# Side-chain preferences of a minibinder against a YokE-like PH domain

A phenylalanine on a helix near the N-terminus marks one side of the binding site on the target, a YokE-like PH domain-containing protein from Nitrososphaeria. From there the site runs across a loop and several strands that mix nonpolar and charged side chains. All structures and effects on binding described here were computed, not measured.

Target sequence: MPLRDFLVPEEQVKYICRRDIEYANKKYDLFITNKRIVLYRESGIFNKSEDVVCEKIERLQGLEYKEKGGLLNLAKISINGGIKLDIKGPSKEVRNMFKILECLINSK

Starting binder sequence: SEVLFEQDLGGGVTIRVSADMNIRELERTMRRIKRVIRTMRLSREQWAQLQLVHAALAQAVAEMRRAAQ

Computed backbone of the complex, before any changes:
């Protein structure tokens, strides 16, 4: 598979969240660009490895937002596309993700 | 060869990715990106772009290794 399938020219980062984002019971960094959603984590101590999950904006079909409430101010977003991404994190960050993704979905 | 990403960070430091890089060259570039992120003063935009490029290279390397099996 050619490298250019993974490096998209003129890709702009629209949102970044590090720490406190949970996907599949693990902590990830999350990036939203004008082209895709990227979940990234680095694991291991001596033999470092990288886990990357990507989903294209053009494949997104819908979003669900659920606020857990309470003192922890946690929320969940379900992103439905080619795969389903269930992401948990602080309510402020999850609301920001929802707004940005909604805008990107409506612009496609 | 075609250049897919290039960023001049000052101080004589440039990160460049070419379309014809092999797995070994890509992994070296990934390590250099992590070193740059840890050691240089970067604007928020520079930092975000380098993190995104690193993640994209990690995905590409994983796919290249899978294809080689």
């Amino acid at each position: 598979m050619p490298l250019r399938d993974f490096l998209v020219p003129e890709e702009q980062v629209k949102y970044i969240c590090r720490r406190d984002i949970e996907y599949a019971n693990k902590k990830y960094d999350l990036f939203i660009t004008n082209k895709r959603i990227v979940l990234y984590r680095e694991s291991g101590i001596f033999n470092k490895s990288e886990d990357v999950v990507c989903e294209k904006i053009e494949r997104l079909q819908g979003l669900e937002y659920k606020e857990k409430g309470g003192l922890l101010n946690l929320a969940k977003i379900s992103i439905n596309g080619g795969i389903k991404l269930d992401i948990k994190g602080p309510s402020k960050e999850v609301r920001n993700m929802f707004k940005i993704l909604e805008c990107l979905i409506n612009s496609k | 060869s075609e250049v897919l990403f290039e960023q001049d960070l000052g101080g004589g430091v440039t990160i460049r990715v070419s379309a014809d890089m092999n797995i070994r060259e890509l992994e070296r570039t990934m390590r250099r990106i992590k070193r740059v992120i840890r050691t240089m003063r970067l604007s928020r935009e520079q930092w975000a772009q380098l993190q995104l490029v690193h993640a994209a290279l990690a995905q590409a390397v994983a796919e290249m290794r899978r294809a080689a099996q």

The 69-residue minibinder met the target mainly through its second helix, with further contacts from its first helix, two strands and its N-terminal end. Each trial was compared with the best design up to that point, called the parent.

## Trial 1. Leu52 to Ser

Binder Leu52, in the second helix, lay against target Glu11, Val13 and Thr33. Its mutation to serine was predicted to be deleterious. The variant could not be placed reliably on the target, plausibly because a small polar side chain left this patch uncovered.

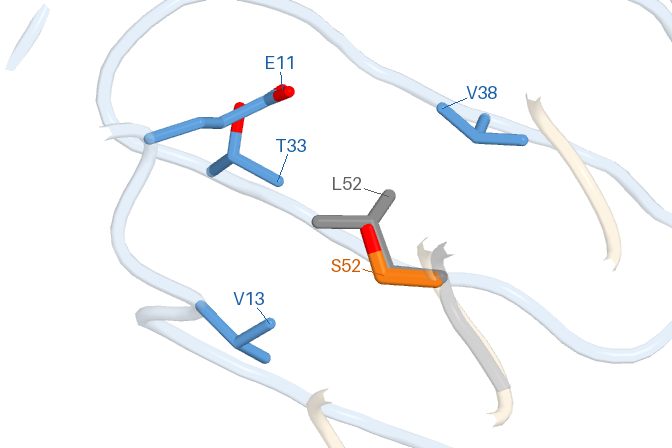
Leu52 to Ser, overlaid on the parent's pose, with the old side chain gray, the new one orange and target Glu11, Val13, Thr33 and Val38 blue. Here and below, any dashes link polar atoms that lie close in one sampled model; the text counts only contacts that most of the models share.

## Trial 2. Ala56 to Pro

One turn further along, binder Ala56 only grazed target Phe6, Leu7 and Arg36. The proline variant scored below the parent. Its binding mode was uncertain, but proline lacks a backbone amide hydrogen and probably distorted the helix.

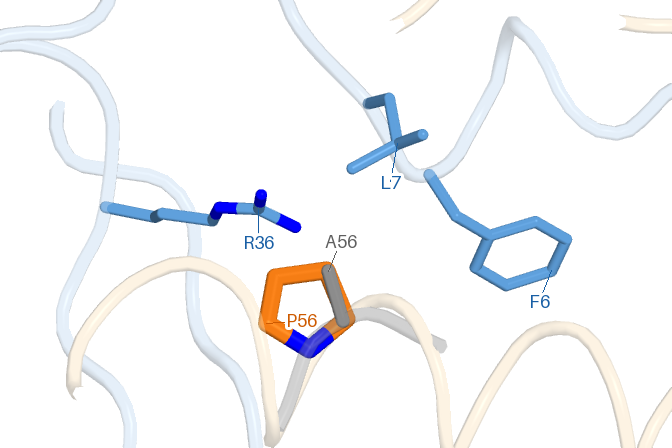
Ala56 to Pro, overlaid on the parent's pose near target Phe6, Leu7 and Arg36.

## Trial 3. Trp47 to Gln

Early in the second helix, binder Trp47 rested on target Ile16 and Arg18. Glutamine here was predicted to impair binding. No dependable complex emerged, suggesting that this parent relied on the broad surface of the indole ring.

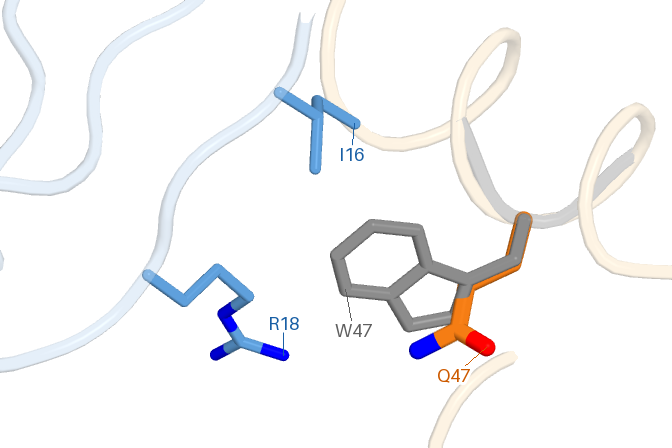
Trp47 to Gln, overlaid on the parent's pose beside target Ile16 and Arg18.

## Trial 4. Glu63 to Leu

Late in the same helix, binder Glu63 leaned on target Phe6. The leucine variant was expected to be a weaker binder. Leucine would ordinarily suit an aromatic neighbour, and without a trustworthy pose the result remained unexplained.

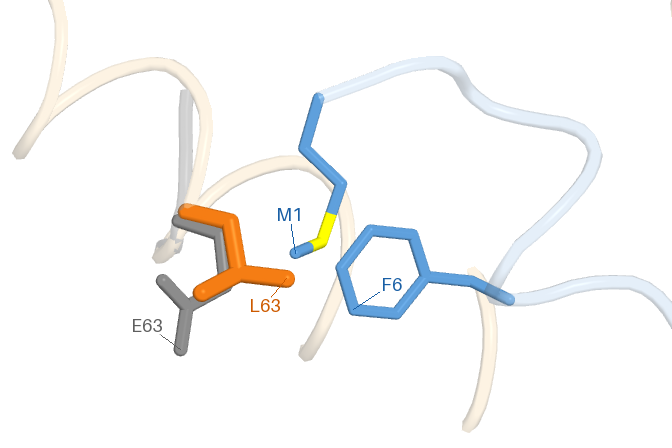
Glu63 to Leu, overlaid on the parent's pose near target Met1 and Phe6.

## Trial 5. Trp47 to Glu

Glutamate replaced the binder tryptophan that covered target Ile16 and Arg18. The mutation was predicted to be damaging, and the binder's placement became uncertain. Any attraction to the target arginine apparently failed to make up for the missing ring.

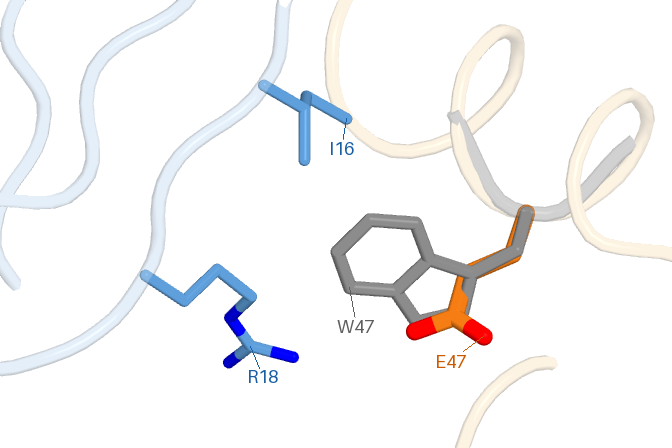
Trp47 to Glu, overlaid on the parent's pose beside target Ile16 and Arg18.

## Trial 6. Leu4 to Arg

On the binder's first strand, Leu4 nestled among target Leu3, Arg4 and Leu7. The arginine variant scored below the parent and had no well-defined pose. A positive charge probably fitted poorly among leucines and next to another arginine.

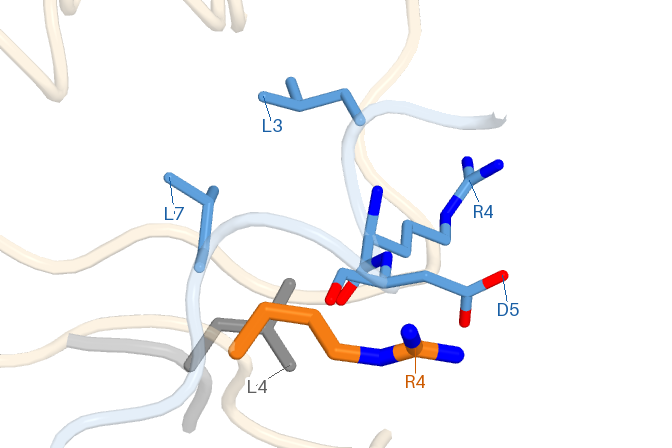
Leu4 to Arg, with target Leu3, Arg4, Asp5 and Leu7.

## Trial 7. Ala56 to Leu

Leucine replaced binder Ala56, whose methyl group scarcely reached target Phe6, Leu7 and Arg36. The mutation was predicted to be strongly beneficial, and the variant became the parent.

Leu56 packed against target Leu7 and Arg36, probably filling space that alanine had left empty. Binder Gln49 gained a hydrogen bond to the backbone of target Val13, and binder Leu52 reached target Phe31, although binder His54 lost its hydrogen bond and packing with target Tyr40.

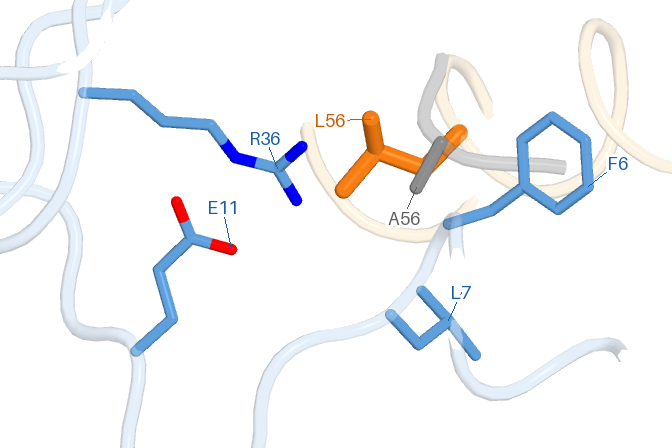
Ala56 to Leu, with target Phe6, Leu7, Glu11 and Arg36.

## Trial 8. Leu52 to Lys

Binder Leu52 was now surrounded by target Glu11, Val13, Phe31, Thr33 and Val38. Lysine was predicted to impair binding severely. No reliable pose was obtained, likely reflecting the cost of burying a charge in a largely nonpolar pocket.

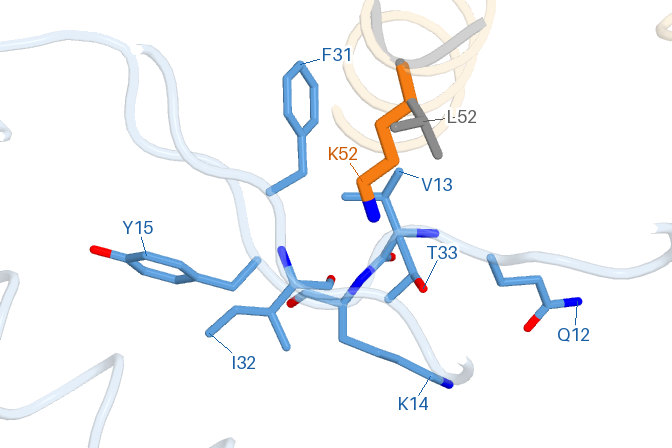
Leu52 to Lys, overlaid on the parent's pose among target residues including Val13, Phe31 and Thr33.

## Trial 9. Ala19 to Tyr

From a binder loop, Ala19 brushed target Leu3 and Arg4. The tyrosine variant scored far below the parent.

The ring met target Pro2 and Arg4, and binder His54 gained a hydrogen bond to target Glu50. However, binder Glu2 lost its salt bridge to target Arg4, and binder Gln49 lost its hydrogen bonds to the target backbone at Glu11 and Val13. The added bulk may have shifted the binder on the site.

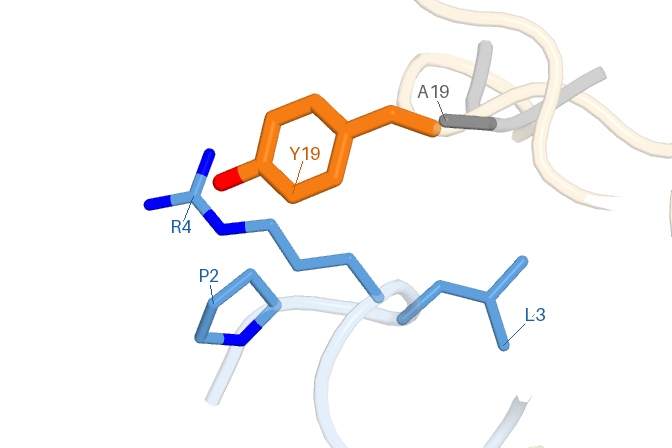
Ala19 to Tyr, with target Pro2, Leu3 and Arg4.

## Trial 10. Gln51 to Thr

Gln51, in the binder's second helix, contacted target Phe31. Threonine was predicted to be deleterious. It kept that contact, so the cause was unclear, though a short, β-branched side chain has less reach and is less favourable in a helix.

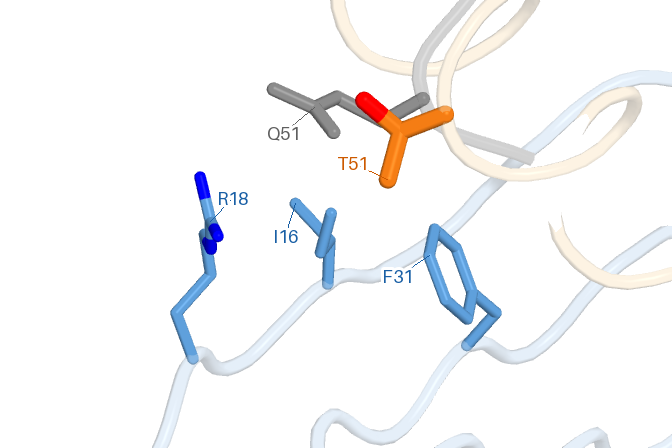
Gln51 to Thr, with target Ile16, Arg18 and Phe31.

## Trial 11. Leu56 to Tyr

Binder Leu56 sat against target Leu7 and Arg36. Tyrosine was predicted to be neutral, and leucine was retained.

Tyr56 kept those partners, reached target Glu11 and Val38, and hydrogen-bonded to Glu11 and Arg36. Elsewhere, binder Lys34 and Arg44 gained contacts with target Tyr40 and Ile16, respectively, while binder Trp47, Gln49 and Leu52 gave up some of theirs. The position seemed to have room for a ring, with gains and losses roughly cancelling.

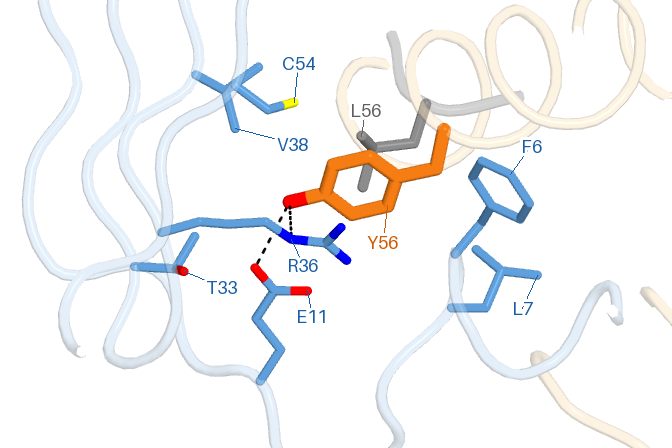
Leu56 to Tyr, among target residues including Leu7, Glu11, Arg36 and Val38.

## Trial 12. Met30 to Lys

Met30, in the binder's first helix, had no consistent contact with the target. Lysine was predicted to improve binding and was carried forward. It formed a salt bridge with target Glu50, so the gain probably came from pairing a previously idle position with a nearby opposite charge.

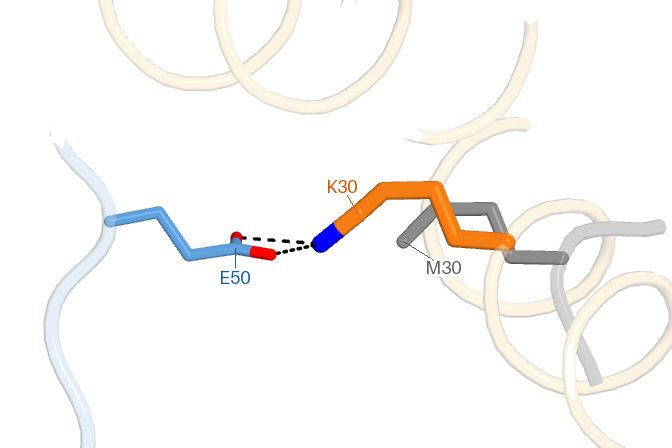
Met30 to Lys, with target Glu50.

## Trial 13. Leu57 to Trp

Leu57, in the binder's second helix, made only glancing contact with target Leu3 and Leu7. The tryptophan variant was expected to be a much weaker binder.

The indole found no stable partner on the target. Binder Leu4, Gln49 and Leu52 also lost interactions with target Leu7, Val13 and Val38, respectively, suggesting that the large ring disturbed the surrounding packing.

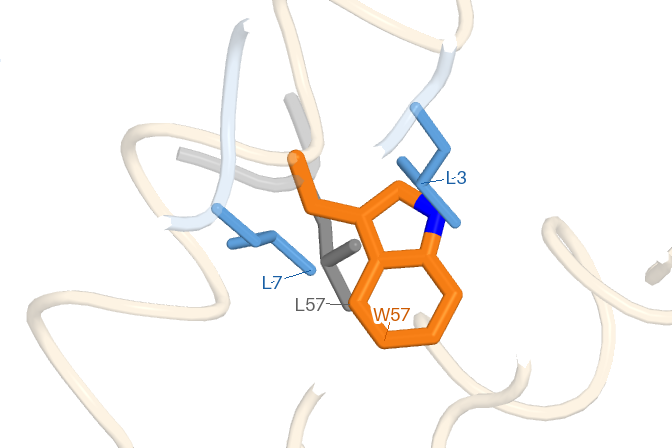
Leu57 to Trp, with target Leu3 and Leu7.

## Trial 14. Leu56 to Glu

In this parent, binder Leu56 touched target Leu7, Arg36 and Val38. Glutamate was predicted to be highly damaging and left the complex poorly defined. Despite the nearby arginine, a carboxylate was probably ill suited to this partly nonpolar hollow, which target Glu11 also bordered.

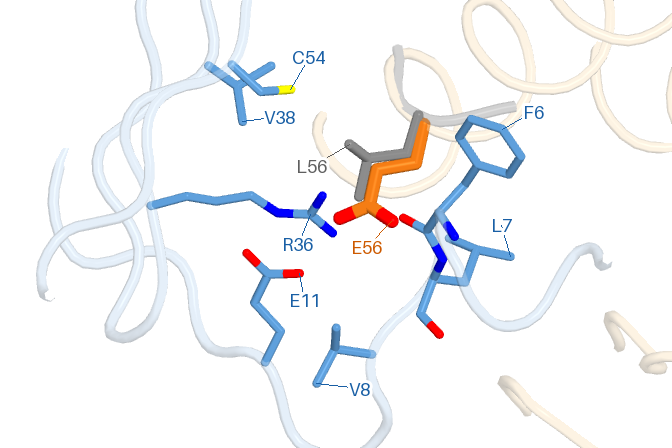
Leu56 to Glu, overlaid on the parent's pose among target residues including Leu7, Glu11, Arg36 and Val38.

## Trial 15. Gln51 to Met

Binder Gln51 now lay against target Ile16 and Phe31. Methionine was predicted to be advantageous, and this variant became the parent. Met51 packed against target Arg18 and Phe31. Its flexible, nonpolar chain likely matched the aromatic ring and the arginine's aliphatic stem better than an amide had, while offering the reach that threonine lacked.

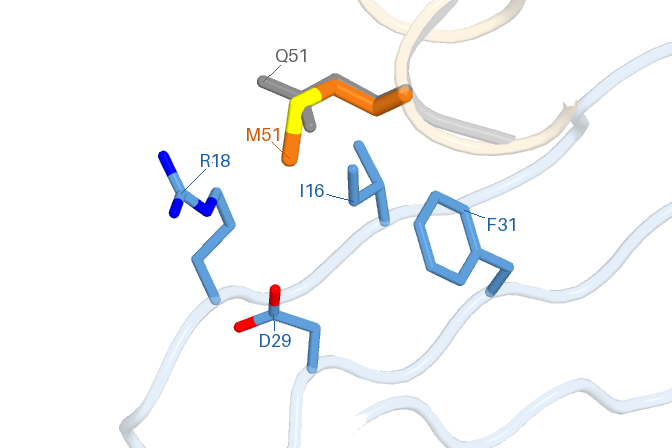
Gln51 to Met, with target Ile16, Arg18, Asp29 and Phe31.

## Trial 16. Leu26 to Lys

Leu26, in the binder's first helix, abutted target Leu3. With lysine there, the design scored far below the parent. Lys26 still touched Leu3, while binder Met51 lost contact with target Arg18. These modest changes hardly explained so large a drop, though placing a charge in nonpolar surroundings may have contributed.

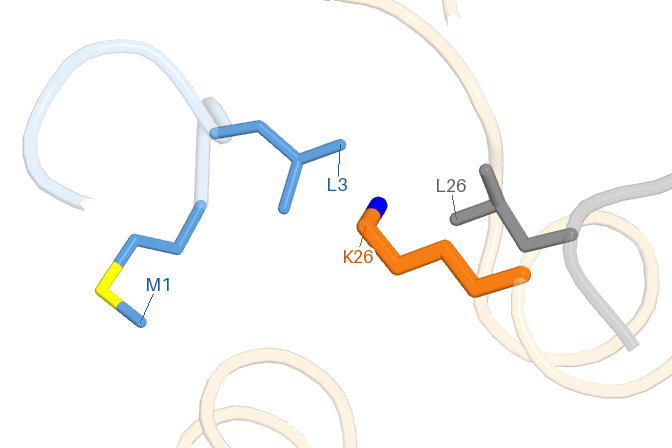
Leu26 to Lys, with target Met1 and Leu3.

## Trial 17. Trp47 to Lys

Binder Trp47 still covered target Ile16 and Arg18. Lysine was predicted to be tolerated, with no clear gain, so tryptophan stayed.

Lys47 brought a like charge close to target Arg18, but binder Met51 took up the contact with target Ile16. The mutations accumulated since the glutamine and glutamate trials may have made the ring dispensable. Because the parents differed, lysine could not be ranked directly against those residues.

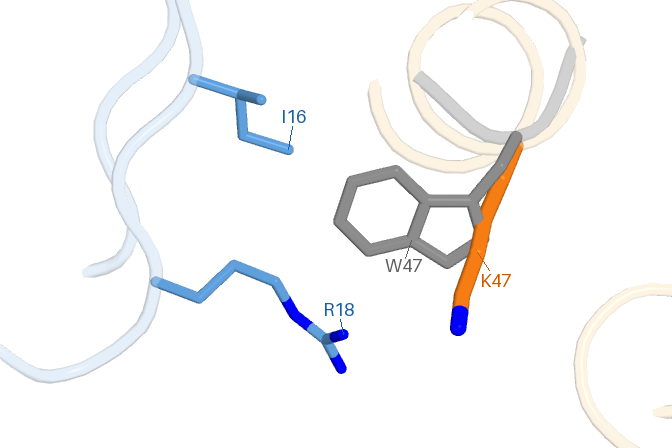
Trp47 to Lys, with target Ile16 and Arg18.

## Trial 18. Leu52 to Phe

Binder Leu52 occupied the pocket formed by target Glu11, Val13, Phe31, Thr33 and Val38. Phenylalanine was predicted to impair binding.

The ring kept the same partners, and binder Gln49 and Met51 gained packing against target Val13 and Ile16, respectively. However, binder Leu56 parted from target Val38, and binder Lys34 lost its salt bridge to target Glu42. The pocket seemed to accept a larger residue only at the expense of other contacts.

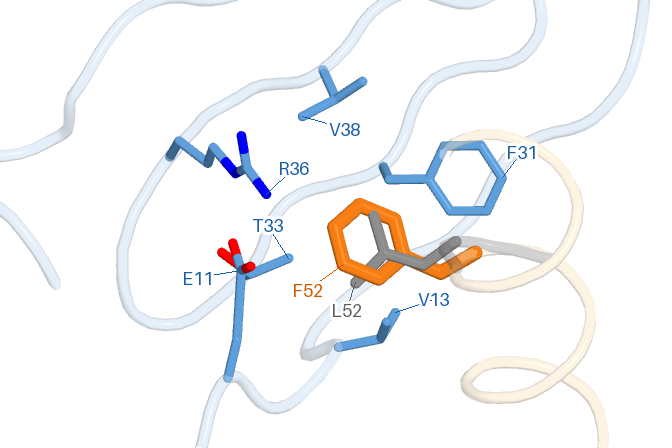
Leu52 to Phe, with target Glu11, Val13, Phe31, Thr33, Arg36 and Val38.

## Trial 19. Lys30 to Arg

Binder Lys30 formed a salt bridge with target Glu50. The arginine variant scored about level with the parent, which was kept. Arg30 made the same bridge, suggesting that the positive charge mattered more than the group carrying it.

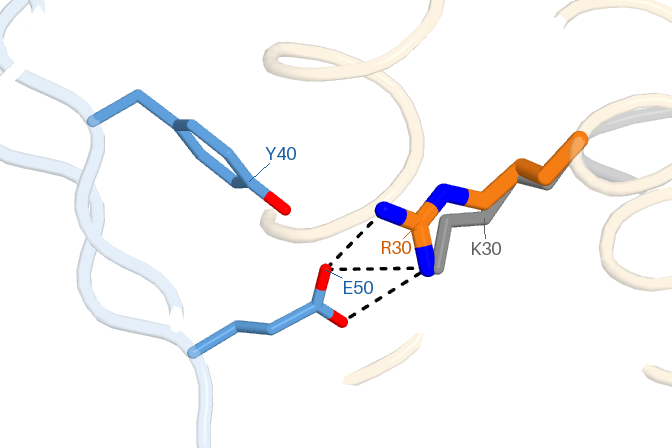
Lys30 to Arg, with target Tyr40 and Glu50.

## The resulting design and the target's preferences

The best design overall came from trial 15 and combined Ala56 to Leu, Met30 to Lys and Gln51 to Met. It was expected to be a much stronger binder than the starting design, and its interface was modelled with confidence.

Final binder sequence: SEVLFEQDLGGGVTIRVSADMNIRELERTKRRIKRVIRTMRLSREQWAQLMLVHALLAQAVAEMRRAAQ

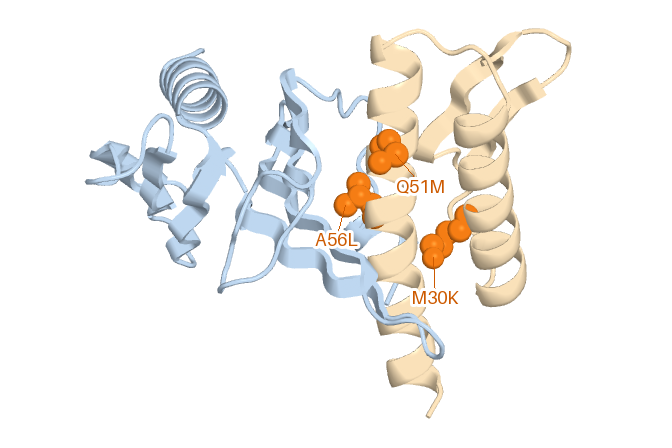
The final complex, with the target pale blue, the binder pale orange and the side chains that differ from the start as orange spheres.

The predictions favoured a nonpolar core on the binder's second helix. Leucine was the best residue tried at position 52, in the pocket around target Val13, Phe31 and Val38. Position 56 called for a sizeable uncharged side chain, leucine or tyrosine, against target Leu7 and Arg36, and position 51 for methionine over target Phe31.

Around this core, they favoured lysine or arginine at binder position 30, opposite target Glu50, leucines at binder positions 4 and 26 against the target's N-terminal helix, and glutamate over leucine at binder position 63, beside target Phe6. Binder Trp47 mattered in the starting design, although lysine could replace it in the best one.

The predictions argued against the charges tried at binder positions 4, 26, 52 and 56, against proline at 56 or short polar residues at 51 and 52, and against bulky rings at 19, 52 and 57. Added size was favoured where there appeared to be room to fill, and disfavoured where it seemed to displace existing contacts.